User: A leucine juts from a loop of uracil-DNA glycosylase, the repair enzyme that removes uracil from DNA. What does the site around it want from a 64-residue minibinder?

Target sequence: MVNIGNDWDEILKGEFEKEYYQNMRKFLVKEYKTKTIYPKPEEIFSAFKLTSYKDCKIVLLGQDPYHGPNQAHGLAFSVKEGVKLPPSLQNIYKEISSEYGYSMSKNGYLVSWAKQGVLLLNTALTVVAENANSHSKIGWEIFTDNVIEYLNEREEPLIFILWGNNARSKKRLINTEKHYILESAHPSPLSASRGFFGCGHFEKANGILKELGKKEINWKM

Starting binder: QDPPPLAQLSDRLARGLIDGREFLRQYGDYVRYVIKNDNESIDDILDDIRHALRHLRRIEAANQ

Reply: That leucine is L190, and it lies against the binder's second and third helices. The loop joining those helices reaches target residues including D64, S88 and H186. All structures and binding effects here are computed, not measured. A substitution carries forward only when it is predicted to improve on the best design so far.

User: Binder Y30, in the second helix, rests against the target's P189 and L190. What does Y30->W do?

Reply: It is predicted to be advantageous and carries forward. W30 touches P189 but no longer L190, while binder D44 trades a hydrogen bond to target N165 for one to the backbone of N166. These contacts do not readily explain the gain.

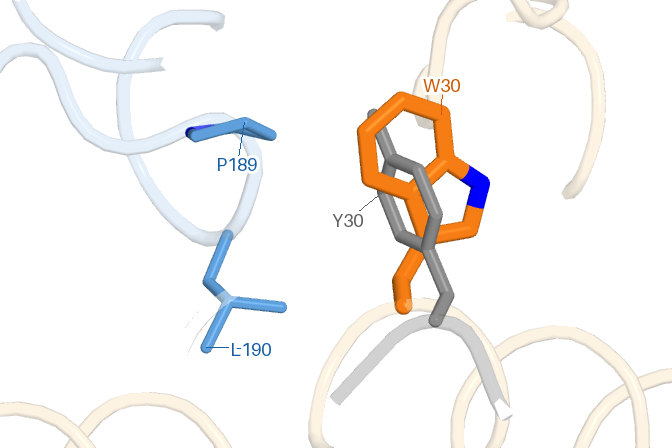
Y30->W beside target P189 and L190, with the old side chain gray, the new one orange and target residues blue. Throughout, dashed lines are the polar contacts of just the one model drawn; the text counts only contacts that most of the models share.

User: With W30 touching only target P189, what about W30->L?

Reply: This mutant is predicted to bind better and becomes the best design so far. L30 reaches both P189 and L190, and the backbone of binder L6 gains a hydrogen bond to that of P189. A smaller hydrophobic side chain may let this target loop settle more closely than an aromatic ring does.

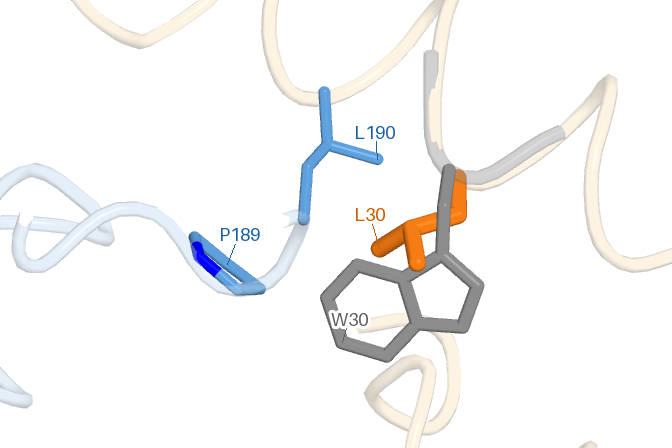
W30->L next to target P189 and L190.

User: In the binder's connecting loop, D38 lies against target P87 and S88, hydrogen bonding to the serine's backbone and side chain. How does D38->E fare?

Reply: The predicted effect is strongly negative, so D38 stays. E38 makes the same contacts, but its neighbors shift: binder S41 leaves target Q63, and binder I42 leaves target N133. Contacts gained by binder N39 and D44 do not compensate. Fitting the extra methylene into the same spot probably strains the loop.

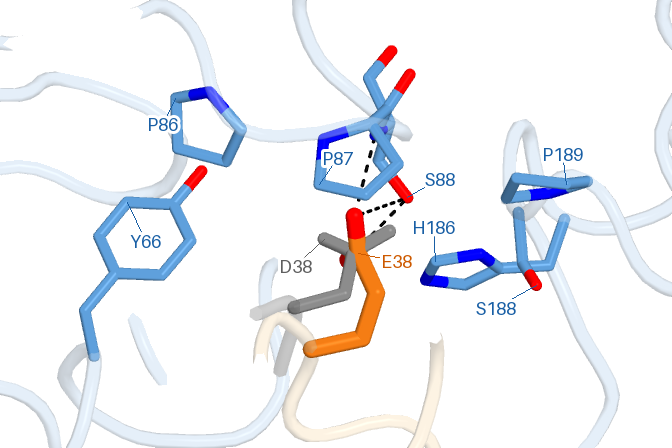
D38->E among target residues including P87, S88 and H186.

User: Binder E40 touches target H186 and S188, with a hydrogen bond to the latter. What follows from E40->H?

Reply: Predicted binding is about the same, and E40 remains. The histidine hydrogen bonds to target H186 and, through its backbone, to N133, which may offset the lost bond to S188.

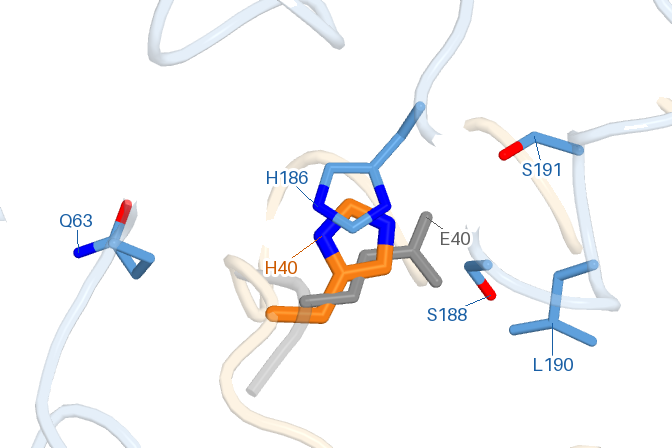
E40->H near target Q63, H186 and S188.

User: I42, in the binder's third helix, touches target N133 and makes a backbone hydrogen bond to it. And I42->V?

Reply: It is predicted to be tolerated, without a gain. Valine still meets N133 but lacks the hydrogen bond, suggesting that this bond contributes little.

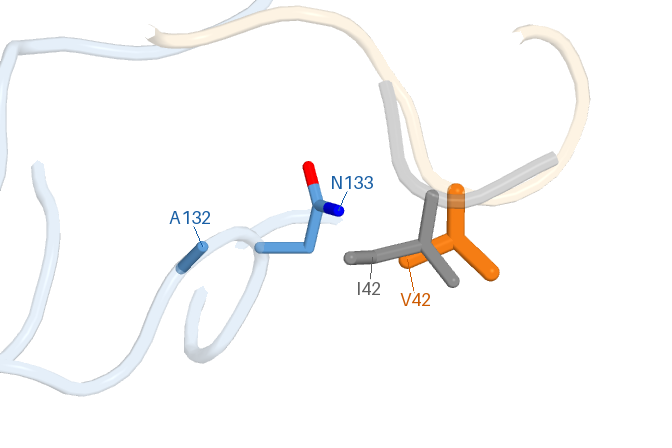
I42->V alongside target A132 and N133.

User: Back at binder D38, with its hydrogen bonds to target S88, what happens with D38->S?

Reply: The mutant is predicted to bind worse and is set aside. Serine only grazes target H67 and S88. Binder N39 also loses its bond to the backbone of target D64, and binder E40 loosens against S188. Serine is probably too short to replace aspartate, and it lacks the charge that strengthens such hydrogen bonds.

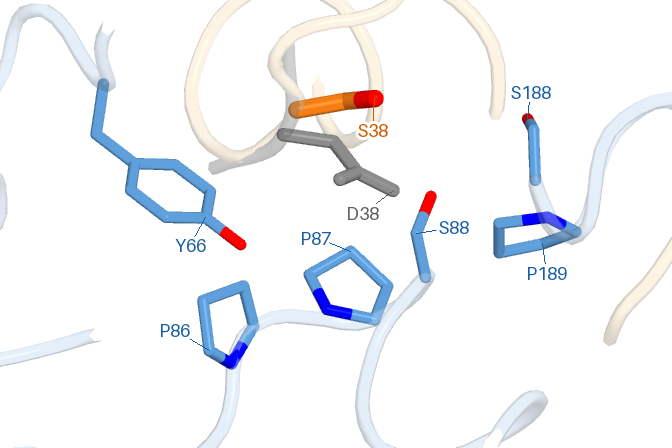
D38->S with target residues including Y66, P87 and S88.

User: Binder V34 sits in the second helix against target P189 and L190. What is the prediction for V34->A?

Reply: The predicted effect is neutral, so V34 stays. Alanine retains only L190. Binder L6 and I35 lose backbone hydrogen bonds, while binder N39 and E40 gain bonds to target D64 and S191, so the changes may balance.

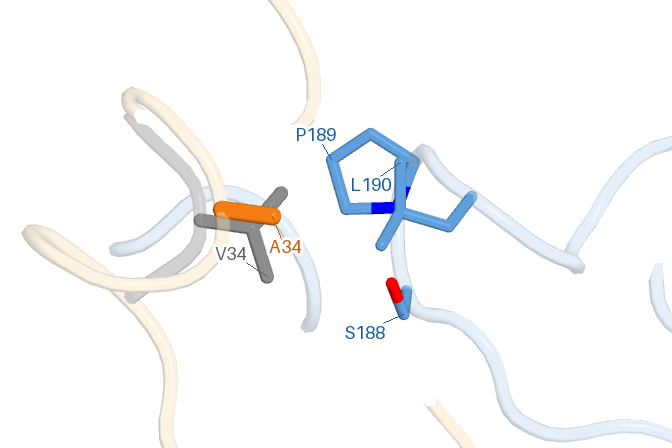
V34->A beside target S188, P189 and L190.

User: R12, in the binder's first helix, has no lasting contact with the target. Does R12->A matter?

Reply: It is predicted to make little difference and is not kept. Alanine also stays clear of the target, which likely explains the result. Binder I42 loses its bond to target N133, again at no evident cost.

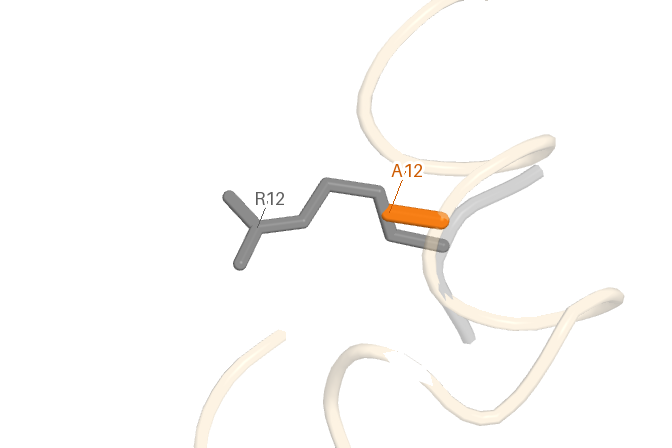
R12->A, with no target residue near enough to draw.

User: Binder N37 leans on target P87 at the end of the second helix. How about N37->W?

Reply: Tryptophan is predicted to be tolerated but no better. It merely brushes target Y66, Q71, P86 and P87, so the large ring seems to find room without finding a snug pocket.

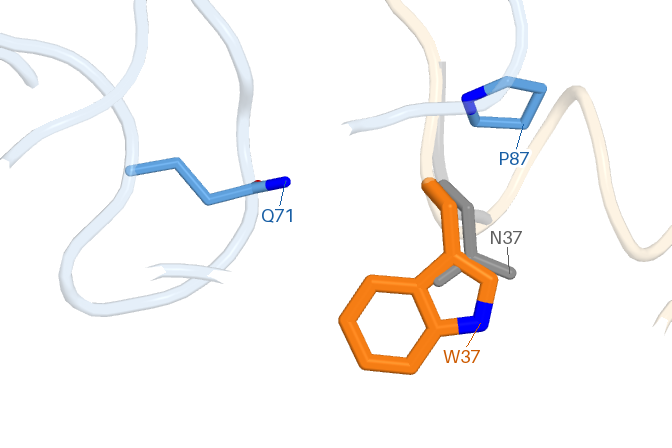
N37->W near target Q71 and P87.

User: From the third helix, binder I45 touches target L190. What does I45->V change?

Reply: Modelled binding holds level, and I45 is retained. Valine still reaches L190, so isoleucine's extra carbon appears dispensable.

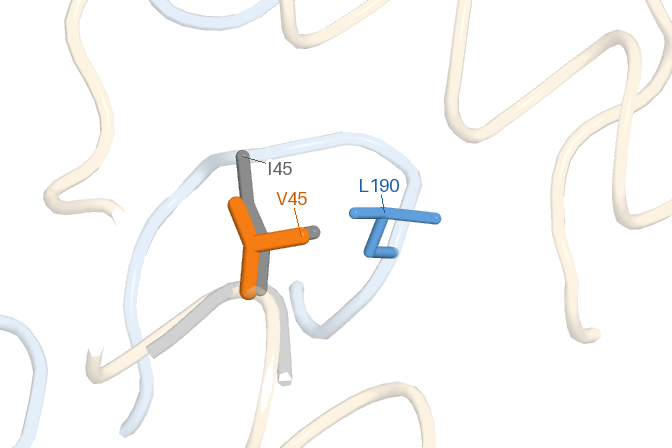
I45->V against target L190.

User: Binder D38 still sits on target P87 and S88. What comes of D38->W?

Reply: It is predicted to be severely damaging and is dropped. Tryptophan leaves P87 and S88 for target H67 and A132 and a hydrogen bond to D64. Binder N39 gives up the backbone of D64 and turns toward target F77, S88 and H186. The ring probably cannot fit where aspartate does, forcing the loop into a poorer arrangement despite the new contacts.

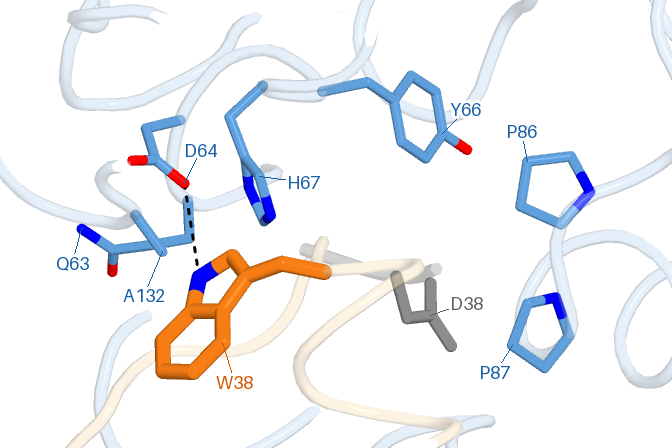
D38->W among target residues including D64, H67, P87 and A132.

User: D48, in the binder's third helix, touches target L190 and forms a salt bridge with R194. What about D48->N?

Reply: The prediction is essentially unchanged, leaving D48 in place. Asparagine keeps the L190 contact and hydrogen bonds to R194, so a neutral polar partner seems sufficient here.

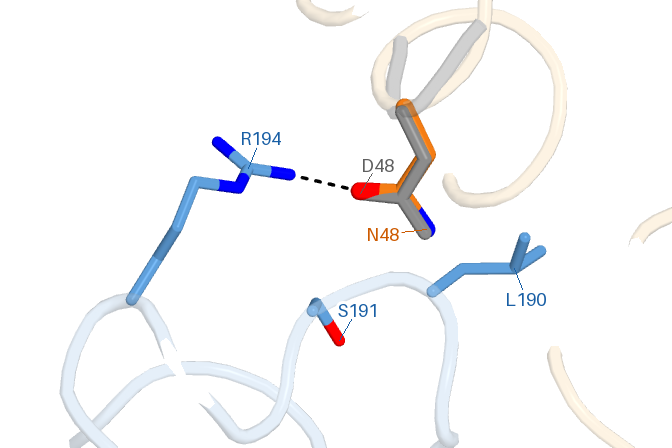
D48->N beside target L190, S191 and R194.

User: Binder L6, in the first helix, shares a backbone hydrogen bond with target P189. How does L6->A do?

Reply: The predicted effect is positive, and A6 joins L30 in the best design so far. Alanine keeps the bond and adds contact with target L190, while binder P5 now meets P189. Trimming the side chain may let the start of the helix draw closer to the target loop.

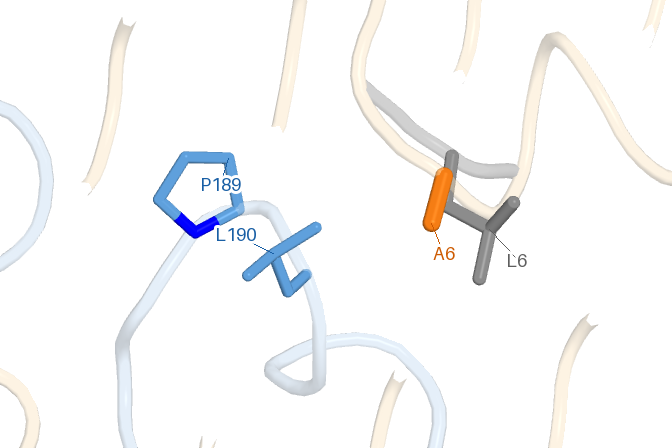
L6->A next to target P189 and L190.

User: Binder loop residue N39 touches target Y66 and hydrogen bonds to the backbone of D64. What does N39->K bring?

Reply: The mutant is predicted to bind about as well, so N39 stays. Lysine forms a salt bridge with target D64 and hydrogen bonds to H67 and the backbone of P65. However, binder S41 and I42 lose contacts. Those losses, and the cost of stripping water from a charge, may cancel the gains.

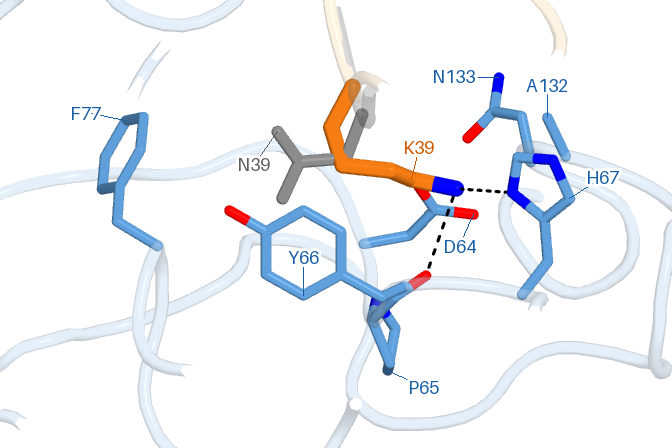
N39->K with target residues including D64, P65, Y66 and H67.

User: Along the third helix, binder H51 rests on target R194. And H51->D?

Reply: This substitution is predicted to be neutral and does not carry forward. Aspartate keeps the contact and adds a salt bridge to R194. That may be worth little because binder D48 already pairs with the same arginine.

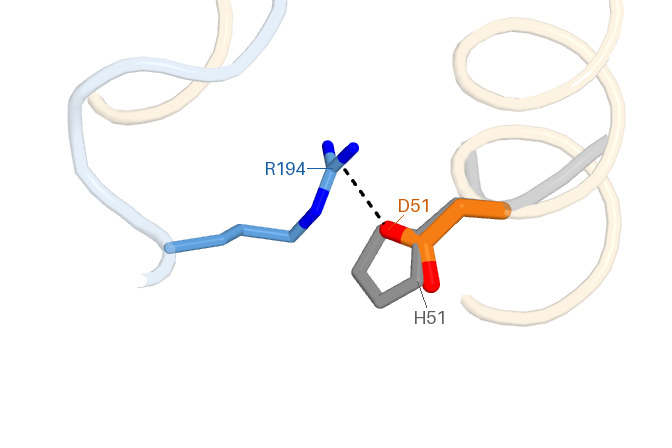
H51->D facing target R194.

User: Binder L30 lies against target P189 and L190. With A6 present, what does L30->Y do?

Reply: The mutant is predicted to bind far worse, so L30 is retained. Tyrosine only skims L190. Binder A6 loses its backbone bond to P189, and binder D2 its salt bridge to target K84, although binder P4 and V31 gain contacts. The ring may push the binder's N-terminal stretch away. Size alone cannot explain why tryptophan outranks tyrosine earlier, so shape or the polar hydroxyl may also matter.

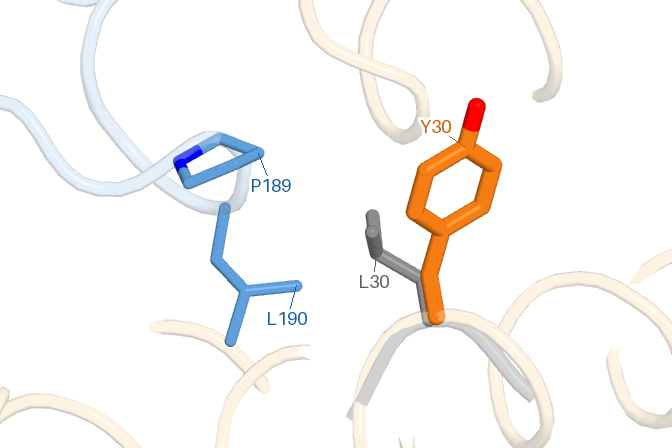
L30->Y beside target P189 and L190.

User: Just before the first helix, binder P5 touches target P189. What happens with P5->A?

Reply: It is predicted to be tolerated with no advantage, and P5 stays. Alanine touches P189 too, suggesting that the proline ring is not required.

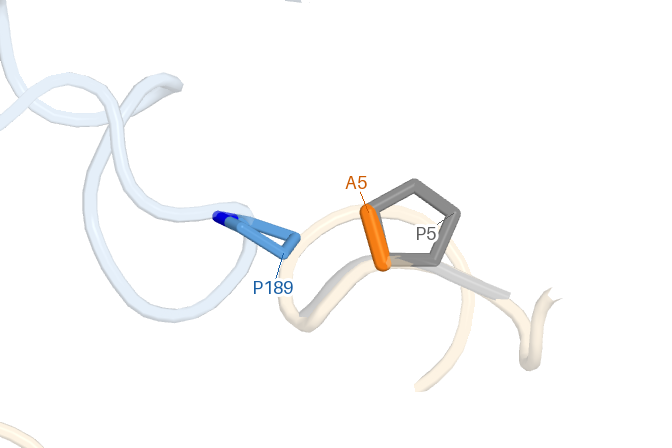
P5->A near target P189.

User: Which design comes out best overall, and what does this target want?

Reply: The best design differs from the start by L6->A and Y30->L. It is predicted to bind far better than the start, and its interface is modelled with confidence.

Final binder: QDPPPAAQLSDRLARGLIDGREFLRQYGDLVRYVIKNDNESIDDILDDIRHALRHLRRIEAANQ

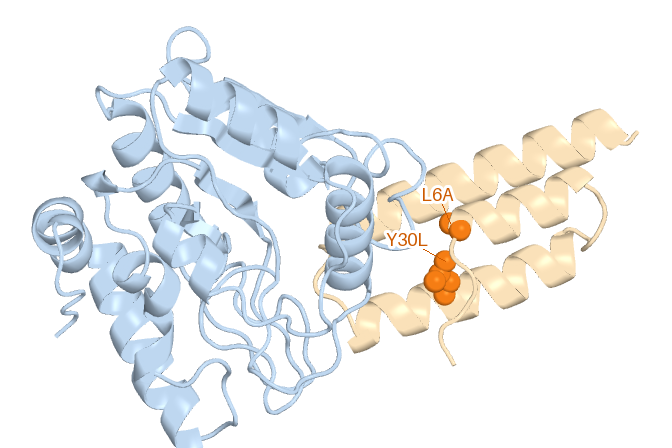
The whole final complex, with the target pale blue, the binder pale orange and the substituted side chains A6 and L30 as orange spheres.

The predictions favor a close, nonpolar fit around target P189 and L190. On the binder, that means leucine over either aromatic tried at position 30, and alanine over leucine at 6, where the backbone bonds to P189. Binder Y27, V34 and I45 complete this patch, with smaller side chains tolerated individually at 34 and 45.

They also favor aspartate at binder position 38, whose short, charged side chain appears well matched to target S88. The polar contacts at binder positions 39, 40, 48 and 51 accept the other polar residues tried, but added salt bridges to target D64 or R194 bring no predicted gain.

The choices to avoid are tyrosine at binder position 30 and glutamate, serine or tryptophan at 38. Each disturbs contacts made by other binder residues, so the predictions favor side chains that fit their own spot while letting the rest of the binder stay seated.